# Nanobody edits against archaeal Gar1

## Sequences

The target is Gar1, a protein of the H/ACA RNA-protein complex, from an unclassified member of Candidatus Hadarchaeia. The sequence used may be one domain of it. The binder is a nanobody of 122 residues. Both chains are numbered sequentially, so the nanobody numbers do not follow an antibody scheme.

Target (Gar1): MRSLGKVMHVTKRGLVLRVERPMKPGNSVYDGERKRVGSILDAFGPVNSPYLAIRPAQTMTHEKLAALVGKELYIMGERYGRKAGKAAHMSGMRKRKARARL

Starting nanobody: QVQLQESGGGLVQAGGSLRLSCAVSGSTLSKLLMDWYRQAPGKQRELVASLNPKGVTIYADSVKGRFTITRDNAKNTVYLQMNSLKPEDTAVYYCHALIFDDSSIFDFSEYWGQGTQVTVSS

Computed backbone of the complex, before any changes:
Amino acid sequence: MRSLGKVMHVTKRGLVLRVERPMKPGNSVYDGERKRVGSILDAFGPVNSPYLAIRPAQTMTHEKLAALVGKELYIMGERYGRKAGKAAHMSGMRKRKARARL
Amino acid sequence: QVQLQESGGGLVQAGGSLRLSCAVSGSTLSKLLMDWYRQAPGKQRELVASLNPKGVTIYADSVKGRFTITRDNAKNTVYLQMNSLKPEDTAVYYCHALIFDDSSIFDFSEYWGQGTQVTVSS
Repeated sequence: MRSLGKVMHVTKRGLVLRVERPMKPGNSVYDGERKRVGSILDAFGPVNSPYLAIRPAQTMTHEKLAALVGKELYIMGERYGRKAGKAAHMSGMRKRKARARL
Repeated sequence: QVQLQESGGGLVQAGGSLRLSCAVSGSTLSKLLMDWYRQAPGKQRELVASLNPKGVTIYADSVKGRFTITRDNAKNTVYLQMNSLKPEDTAVYYCHALIFDDSSIFDFSEYWGQGTQVTVSS
């Protein structure tokens, strides 16, 4: 597993990570015990120091999400690309960005 | 509406220290993700440090062990303590804040301060 970034915020609908660079939407994200936490939805904020929005897996309870604040999350490998795809579904940010991918 | 005001910048010799302040109005720190960014002439803006309401911090590798982000909730102020300053730390330093809607990860507000100049002489 490769380190992705640290959980900085939790909402009812997902997680916010601080990461060093934009990541391809759709990749699964894991905790330190290789349990799936969810998938990458999109990135926002400054391009070279973005936050990532994570859609939680259905197995993640609100209690489990809150317990992740401050913890590192991981990906199984690098998925960098400019491929168009489902991750372009960021509402306001997608309109503003009008680009292939971060 | 949220406003951010940086202060504490200036000229300092290499190896010296400075403390930057970011006074926040229009919201409490308990609701904000707070960041410090910096931008040197001709370079892109880069993250220096982040701090969330629960005290979780992140530092850029270039400043780890030298810089510390803290907050004072009573003064509604975030600080960046900068020690062992190097000429390459010379930049305009910006305070940055995010607020998320409780029910939506995609609904957020973003605020920037005006910046404060830090110059480190050799």

## The site

Every statement about binding on this page comes from computed structure models, and none of it has been measured.

The modelled site on Gar1 mixes greasy and basic surface. Met8, Val16, Leu41, Phe44, Tyr51 and Ala53 offer nonpolar or aromatic contacts, while Lys6, Lys12, Arg13 and Arg18 carry positive charge.

In the starting model, binder Asp35 (CDR1) formed a salt bridge with target Arg18 and a hydrogen bond to Tyr51, and Leu33 lay against Met8 and Tyr51. From CDR2, Val56 and Ile58 covered Lys6 and Met8, and Asn52 bonded to the backbone of Met8. CDR3 supplied Phe100 against His9, Val16 and Phe44, Ile105 against Gly14 and Ala53, Phe106 against Leu41, and Phe108 against Phe44 and Met93. This design was the first baseline.

## D35E + V56M + S103L + F106Y

This mutant changed one residue in CDR1, one in CDR2 and two in CDR3, and its predicted affinity was lower. In the baseline, Asp35 paired with target Arg18, Val56 covered Lys6, Met8 and Gly70, the backbone of Ser103 bonded to Arg13, and Phe106 met Leu41. The mutant could not be placed reliably on the target, so its contacts cannot explain the drop or divide it among the edits. The baseline stayed.

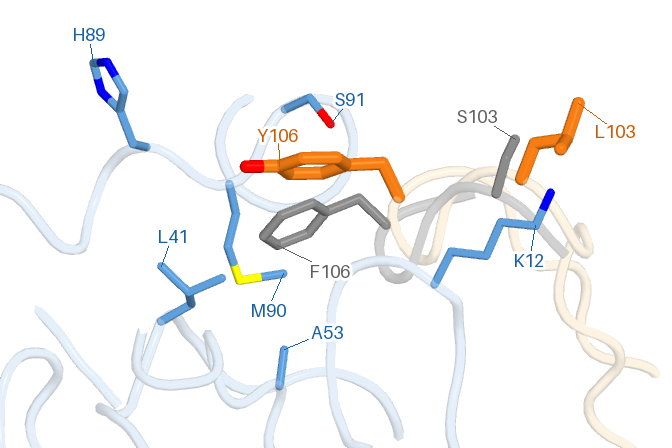
Close-up of F106Y and S103L laid onto the baseline's pose, near target Leu41, Ala53 and Lys12, with old side chains gray, new ones orange and target residues blue. The close-ups each come from a single predicted structure, whose polar contacts are dashed; the text goes by what most predictions agree on, which may be fewer bonds.

## S103T

With this single CDR3 edit, predicted affinity was about the same. Ser103 had made a backbone hydrogen bond to target Arg13; Thr103 only grazed Thr11 and Arg13. Threonine is also small, polar and uncharged, which may be why so little changed. The baseline was kept.

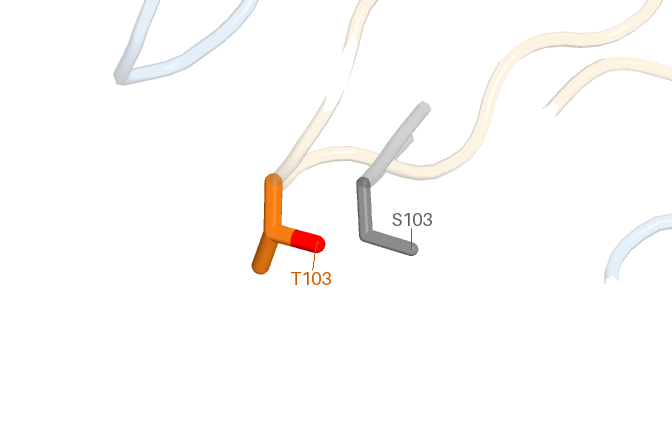
Close-up of S103T, where no target residue lies near enough to be drawn.

## D35Y

Predicted affinity was far lower for this CDR1 mutant. Asp35 had held the salt bridge with target Arg18 and the hydrogen bond to Tyr51. No dependable pose was found with Tyr35, but tyrosine is bulkier and has no negative charge to offer Arg18, a likely reason for the loss. The edit was dropped.

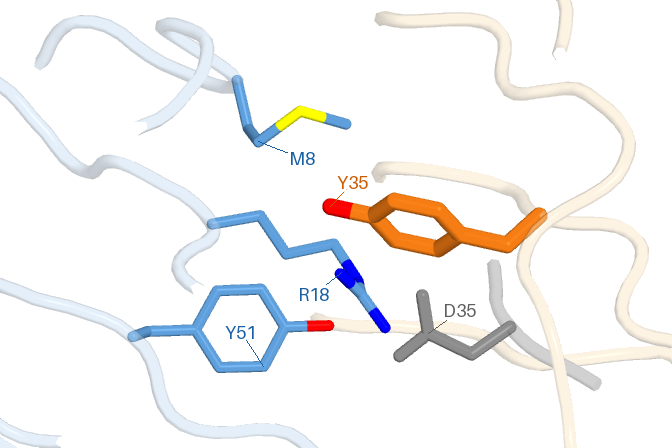
Close-up of D35Y beside target Arg18, Tyr51 and Met8.

## F100M + D102F + S104V + F106L

These four CDR3 edits together gave lower predicted affinity. Phe100 had sat on target His9, Val16 and Phe44, and Phe106 on Leu41, while Asp102 and Ser104 made only light contact with Thr11, Lys12 and Arg13. The model of the mutant was too uncertain to read contacts from, so no single edit can be blamed. The baseline remained.

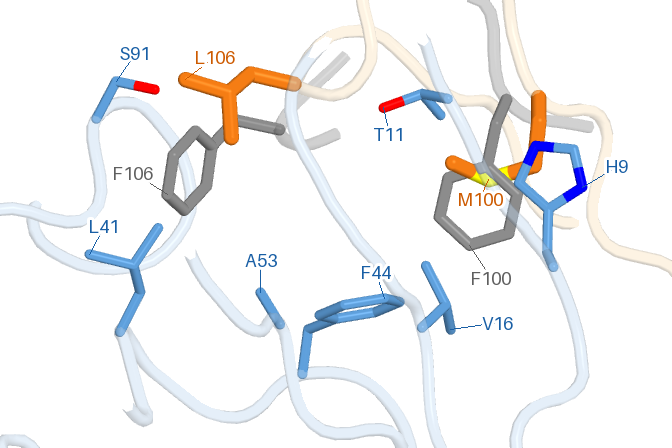
Close-up of F100M and F106L laid onto the baseline's pose, near target His9, Val16, Leu41 and Phe44.

## L51I + K54L + F100L

Two CDR2 edits and one in CDR3 left predicted affinity about the same. Residue 51 touched target Met8 lightly before and after, and residue 54 stayed at the fringe near Val69. Leu100 kept His9 but lost the contacts Phe100 had made with Val16 and Phe44. It was still nonpolar, which may have softened that loss. None of the three was carried forward.

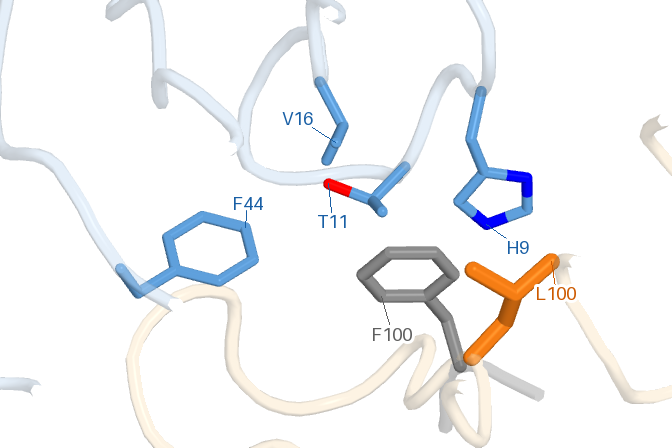
Close-up of F100L among target His9, Thr11, Val16 and Phe44.

## F108Y

This CDR3 edit made predicted affinity higher, and Tyr108 entered the baseline. Phe108 had rested on target Phe44 and Met93; Tyr108 kept Phe44 and met Arg96 instead of Met93. Tyrosine remains aromatic for Phe44 while adding a polar hydroxyl, which probably suits a neighborhood rich in basic residues.

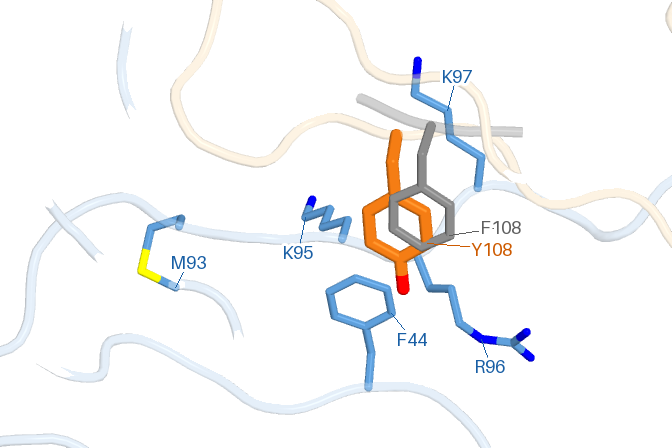
Close-up of F108Y with target Phe44, Met93 and Arg96.

## F100S + I105Q + S109Y

Lower predicted affinity followed from this trio in CDR3. Phe100 had covered target His9, Thr11, Val16 and Phe44, whereas Ser100 only brushed Thr11. Ile105 had lain on Arg13, and Gln105 held no steady contact. Residue 109 moved from Lys97 to Ala98, and the whole pose shifted, with Tyr108 now reaching Val16. Small or polar side chains probably cover this greasy surface poorly, though the edits were not separated. The baseline stood.

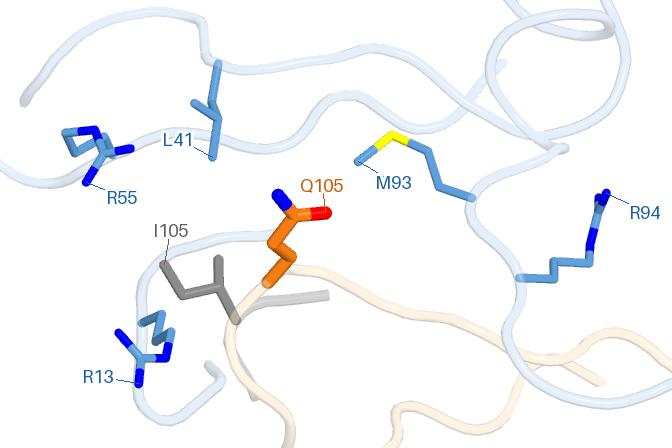
Close-up of I105Q near target Arg13, Leu41 and Met93.

## L51F + K54T + Y108F

In this mutant, two CDR2 edits accompanied a return to phenylalanine at 108, and predicted affinity was lower. Phe51 and Thr54 made the same faint contacts as before, with target Met8 and Val69. Phe108 also kept Phe44 and Arg96. The contact pattern therefore does not account for the result; loss of the tyrosine hydroxyl is one possible contributor. Tyr108 stayed in the baseline.

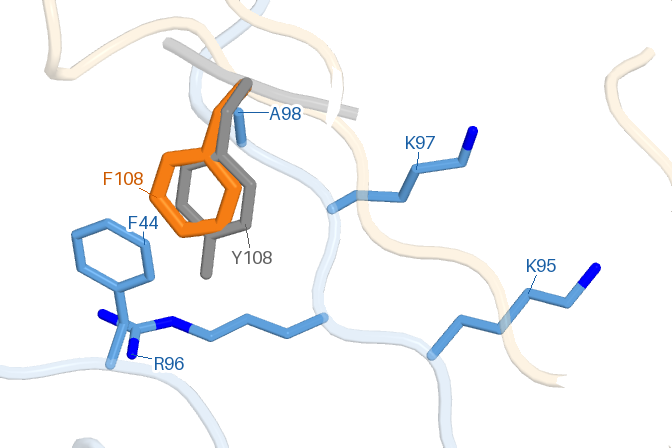
Close-up of Y108F with target Phe44, Arg96 and Lys97.

## K31S + F100I + F106L

Predicted affinity was about the same after this CDR1 edit and two CDR3 edits. Residue 31 had no steady target contact in either form. Ile100 kept His9, Val16 and Phe44, giving up only Thr11, while residue 106 moved from Leu41 to Ala98. Binder Asp102 gained a salt bridge with target Lys12. The nonpolar replacements at 100 and 106 may have preserved enough greasy contact. The baseline did not change.

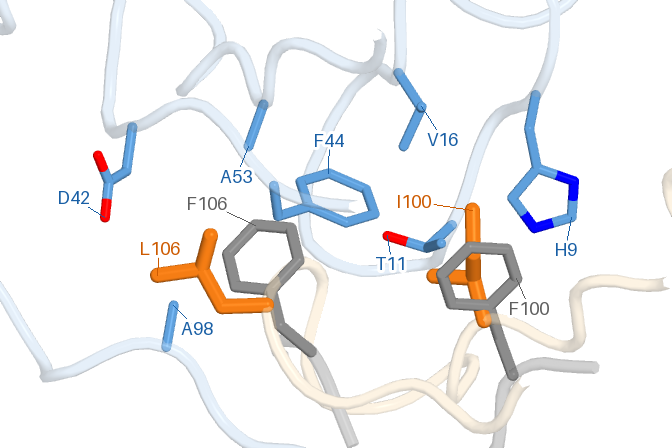
Close-up of F100I and F106L near target His9, Val16, Phe44 and Ala98, with the old binder laid onto the new pose.

## S104Y

Here, too, predicted affinity was about the same. Residue 104, in CDR3, only grazed target Arg13 as serine or tyrosine. The pose nevertheless shifted: Asp35 and Tyr37 lost their bonds to Arg18, and Gln44 lost its hydrogen bond to Asn48. In exchange, Ser50 bonded to Tyr51 and Phe106 reached Phe44. The contacts do not show why such a rearrangement cost so little. Ser104 was retained.

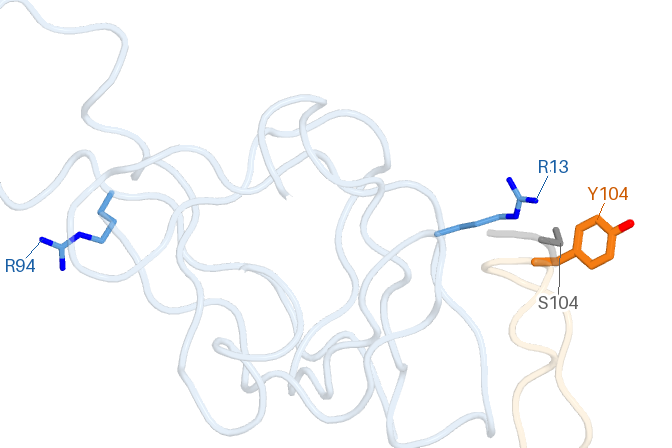
Close-up of S104Y near target Arg13 and Arg94.

## F106L

On its own, this CDR3 edit gave about the same predicted affinity. Phe106 had lain against target Leu41, while Leu106 only skimmed Ala53. Both side chains are nonpolar, which may explain the tolerance. Phe106 remained in the baseline.

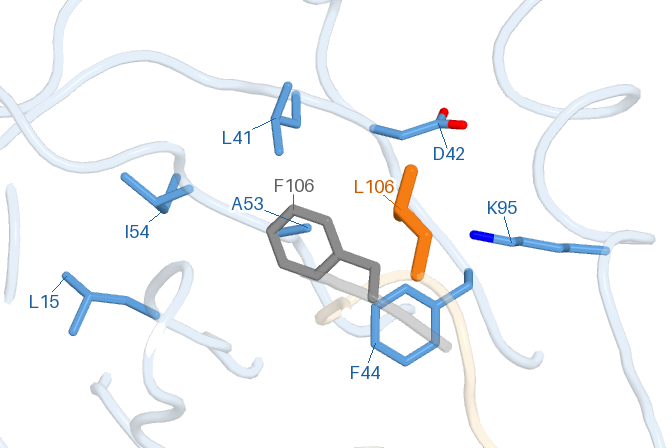
Close-up of F106L near target Leu41, Phe44 and Ala53.

## Y108G

Removing the side chain at 108 resulted in lower predicted affinity. Tyr108 had covered target Phe44 and Arg96; Gly108 had no steady contact, and binder Gln44 also lost its hydrogen bond to Asn48. Glycine has no side chain to replace the aromatic contact, the likely reason for the drop. The baseline kept Tyr108.

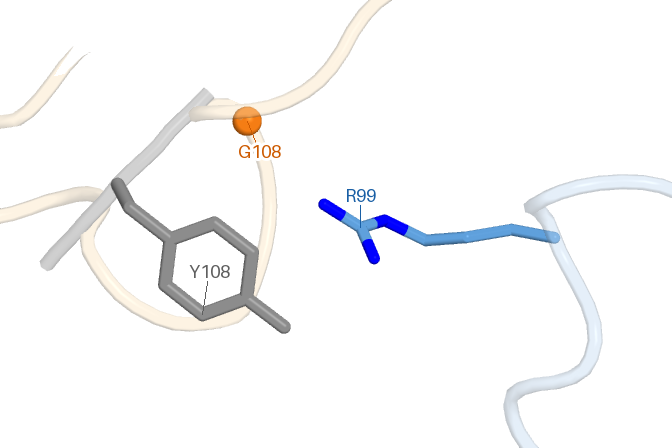
Close-up of Y108G near target Arg99, with the old binder laid onto the new pose.

## L51I + F100S + S104D + I105S

One CDR2 edit and three in CDR3 brought predicted affinity lower. Ser100 lost every steady contact that Phe100 had made with target His9, Thr11, Val16 and Phe44, and Ser105 only brushed Arg13, where Ile105 had packed. Asp104 gained a backbone hydrogen bond to Arg13, while residue 51 still barely reached Met8. The pose also shifted, bringing Leu33 to His9 and Phe106 to Arg13. Lost greasy contact at 100 and 105 is a plausible cause, but the effects cannot be separated. The baseline was unchanged.

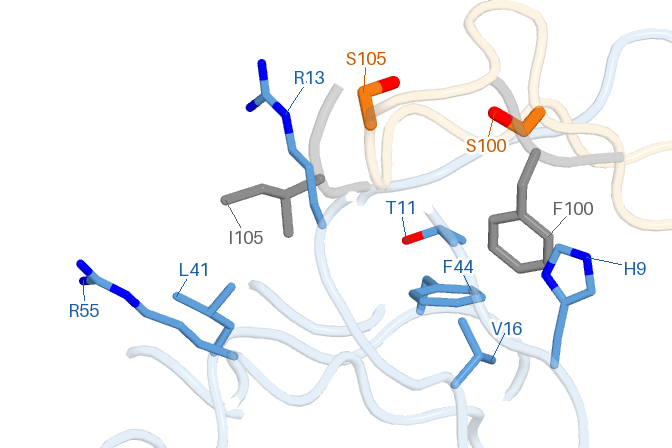
Close-up of F100S and I105S near target His9, Arg13, Val16 and Phe44.

## S50G + I58W + F100Y

Predicted affinity was far lower for this mix of two CDR2 edits and one CDR3 edit. Ser50 had bonded to target Arg18, Ile58 had covered Lys6, Met8 and Arg18, and Phe100 had filled its place by His9, Thr11, Val16 and Phe44. The mutant had no trustworthy pose, so the damage cannot be assigned to any one residue. All three edits were discarded.

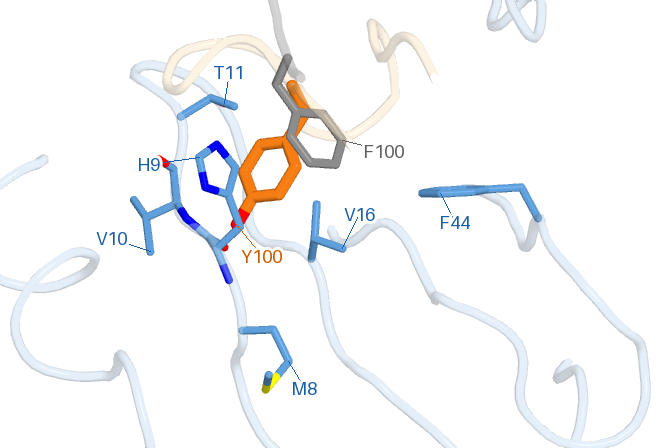
Close-up of F100Y laid onto the baseline's pose, near target His9, Val16 and Phe44.

## D102S + S103D + S109R + E110R

This CDR3 quartet made predicted affinity higher, and all four edits joined the baseline. Asp102 had packed against target Lys12, but Ser102 only grazed Thr11. Asp103 took over at Lys12 and formed a backbone hydrogen bond to Thr11. Glu110 gave up a salt bridge with Arg96, and Arg110 sat lightly by Gly45 and Pro46; Arg109 lost residue 109's contact with Lys97. The pose shifted as well. Moving negative charge to 103 may have helped beside Lys12 and Arg13, but this combination does not prove it.

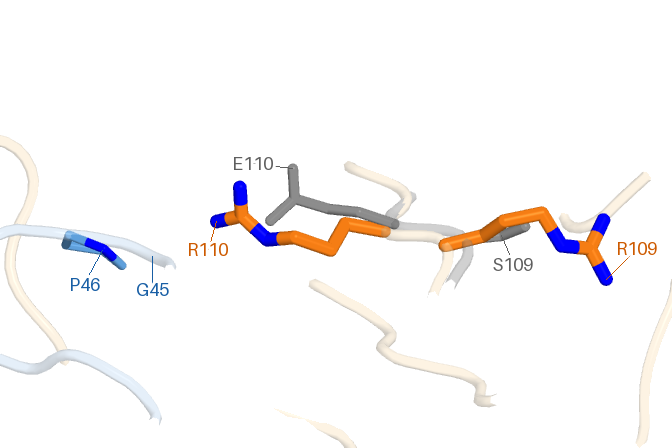
Close-up of S109R and E110R near target Gly45 and Pro46, with the old binder laid onto the new pose.

## L33I + I105P + F106L

Predicted affinity was higher again with this CDR1 edit and two in CDR3, and all three were carried forward. Ile33 kept target Met8 and Tyr51, Pro105 kept Gly14 and Ala53 but not Val16, and Leu106 stayed on Leu41. Asp103 moved from Lys12 to Arg13, and Ser50 lost its bond to Arg18. The greasy contacts were largely preserved, but nothing in them clearly explains the gain or singles out one edit.

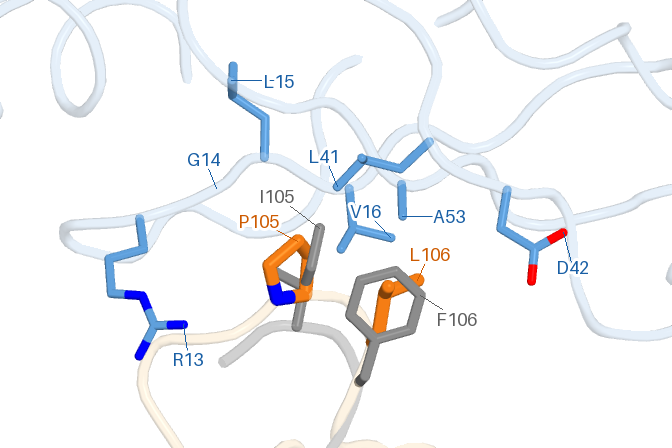
Close-up of I105P and F106L near target Gly14, Leu41 and Ala53.

## D103S

Reverting this CDR3 residue to serine made predicted affinity lower. Asp103 had packed on target Thr11 and Arg13 and made a backbone hydrogen bond to Thr11. Ser103 kept that bond and added others to Lys12 and Arg13, so hydrogen bonding does not explain the loss. The missing negative charge beside two basic residues probably does. Asp103 stayed.

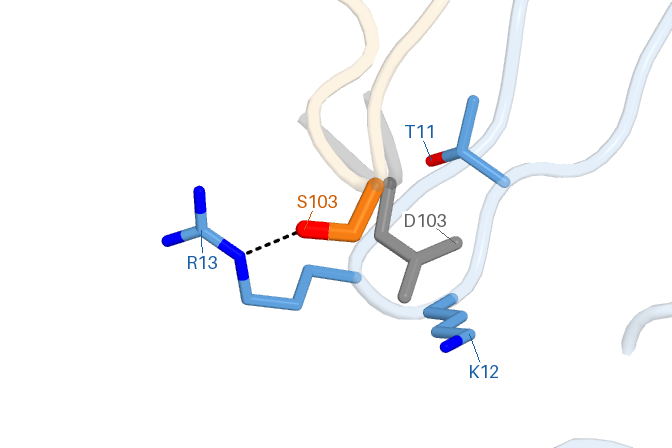
Close-up of D103S with target Thr11, Lys12 and Arg13.

## F100I + P105I + Y108F + R110M

These four CDR3 edits left predicted affinity far lower. Ile100 kept target His9 but lost Val16 and Phe44. Ile105 and Phe108 kept their earlier contacts and added Leu41 and Val16 respectively, while Met110 added Phe44 to Gly45. Asp103 no longer packed on Arg13. The added contacts make so large a fall hard to explain, and the edits were not separated. The baseline was left as it stood.

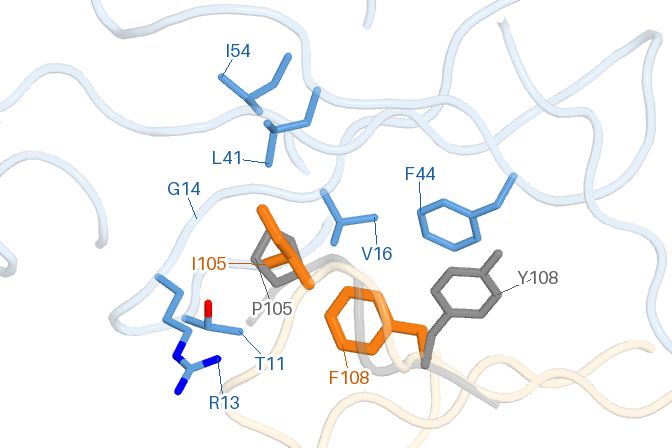
Close-up of P105I and Y108F near target Gly14, Val16, Leu41 and Phe44.

## The best design

The best design was the baseline carrying L33I, D102S, S103D, I105P, F106L, F108Y, S109R and E110R. Its predicted affinity was far higher than that of the starting nanobody, and its modelled interface was confident.

Best nanobody: QVQLQESGGGLVQAGGSLRLSCAVSGSTLSKLIMDWYRQAPGKQRELVASLNPKGVTIYADSVKGRFTITRDNAKNTVYLQMNSLKPEDTAVYYCHALIFDSDSPLDYRRYWGQGTQVTVSS

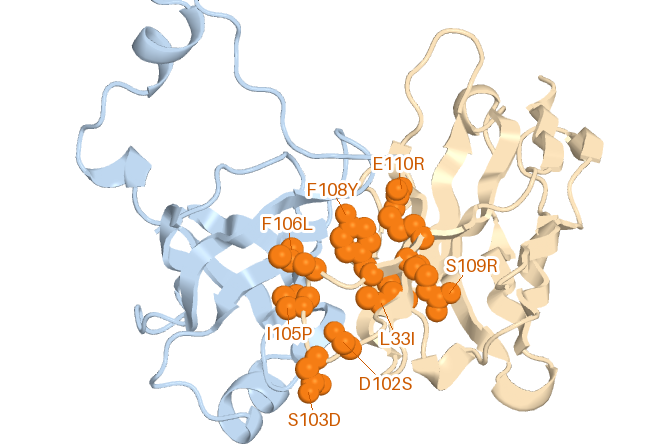
The whole complex, with the target pale blue, the binder pale orange and the side chains that differ from the start shown as orange spheres.

## What this target wants from a binder

The predictions favor an acidic residue at 35, facing target Arg18 and Tyr51. Tyrosine there was strongly disfavored, although S104Y lost the modelled salt bridge at little cost. They also favor aspartate at 103, near Lys12 and Arg13: serine was worse in the final background, and threonine gained nothing over serine in the starting one.

At 108 an aromatic side chain suits Phe44, with tyrosine preferred to phenylalanine and glycine best avoided. Position 100 appears to need a nonpolar side chain against His9, Val16 and Phe44. Leucine and isoleucine were tolerated in some combinations, while both mutants with serine did worse, but no edit there was tested alone.

Leucine or phenylalanine serves at 106. Proline at 105 and isoleucine at 33 belong to the best design, though their separate value is unknown, as is that of Ser102, Arg109 and Arg110. Positions 31, 51 and 54 made little contact and offered no clear gain. Overall, the predictions favor greasy and aromatic side chains over the nonpolar strands, with negative charge placed beside the basic residues.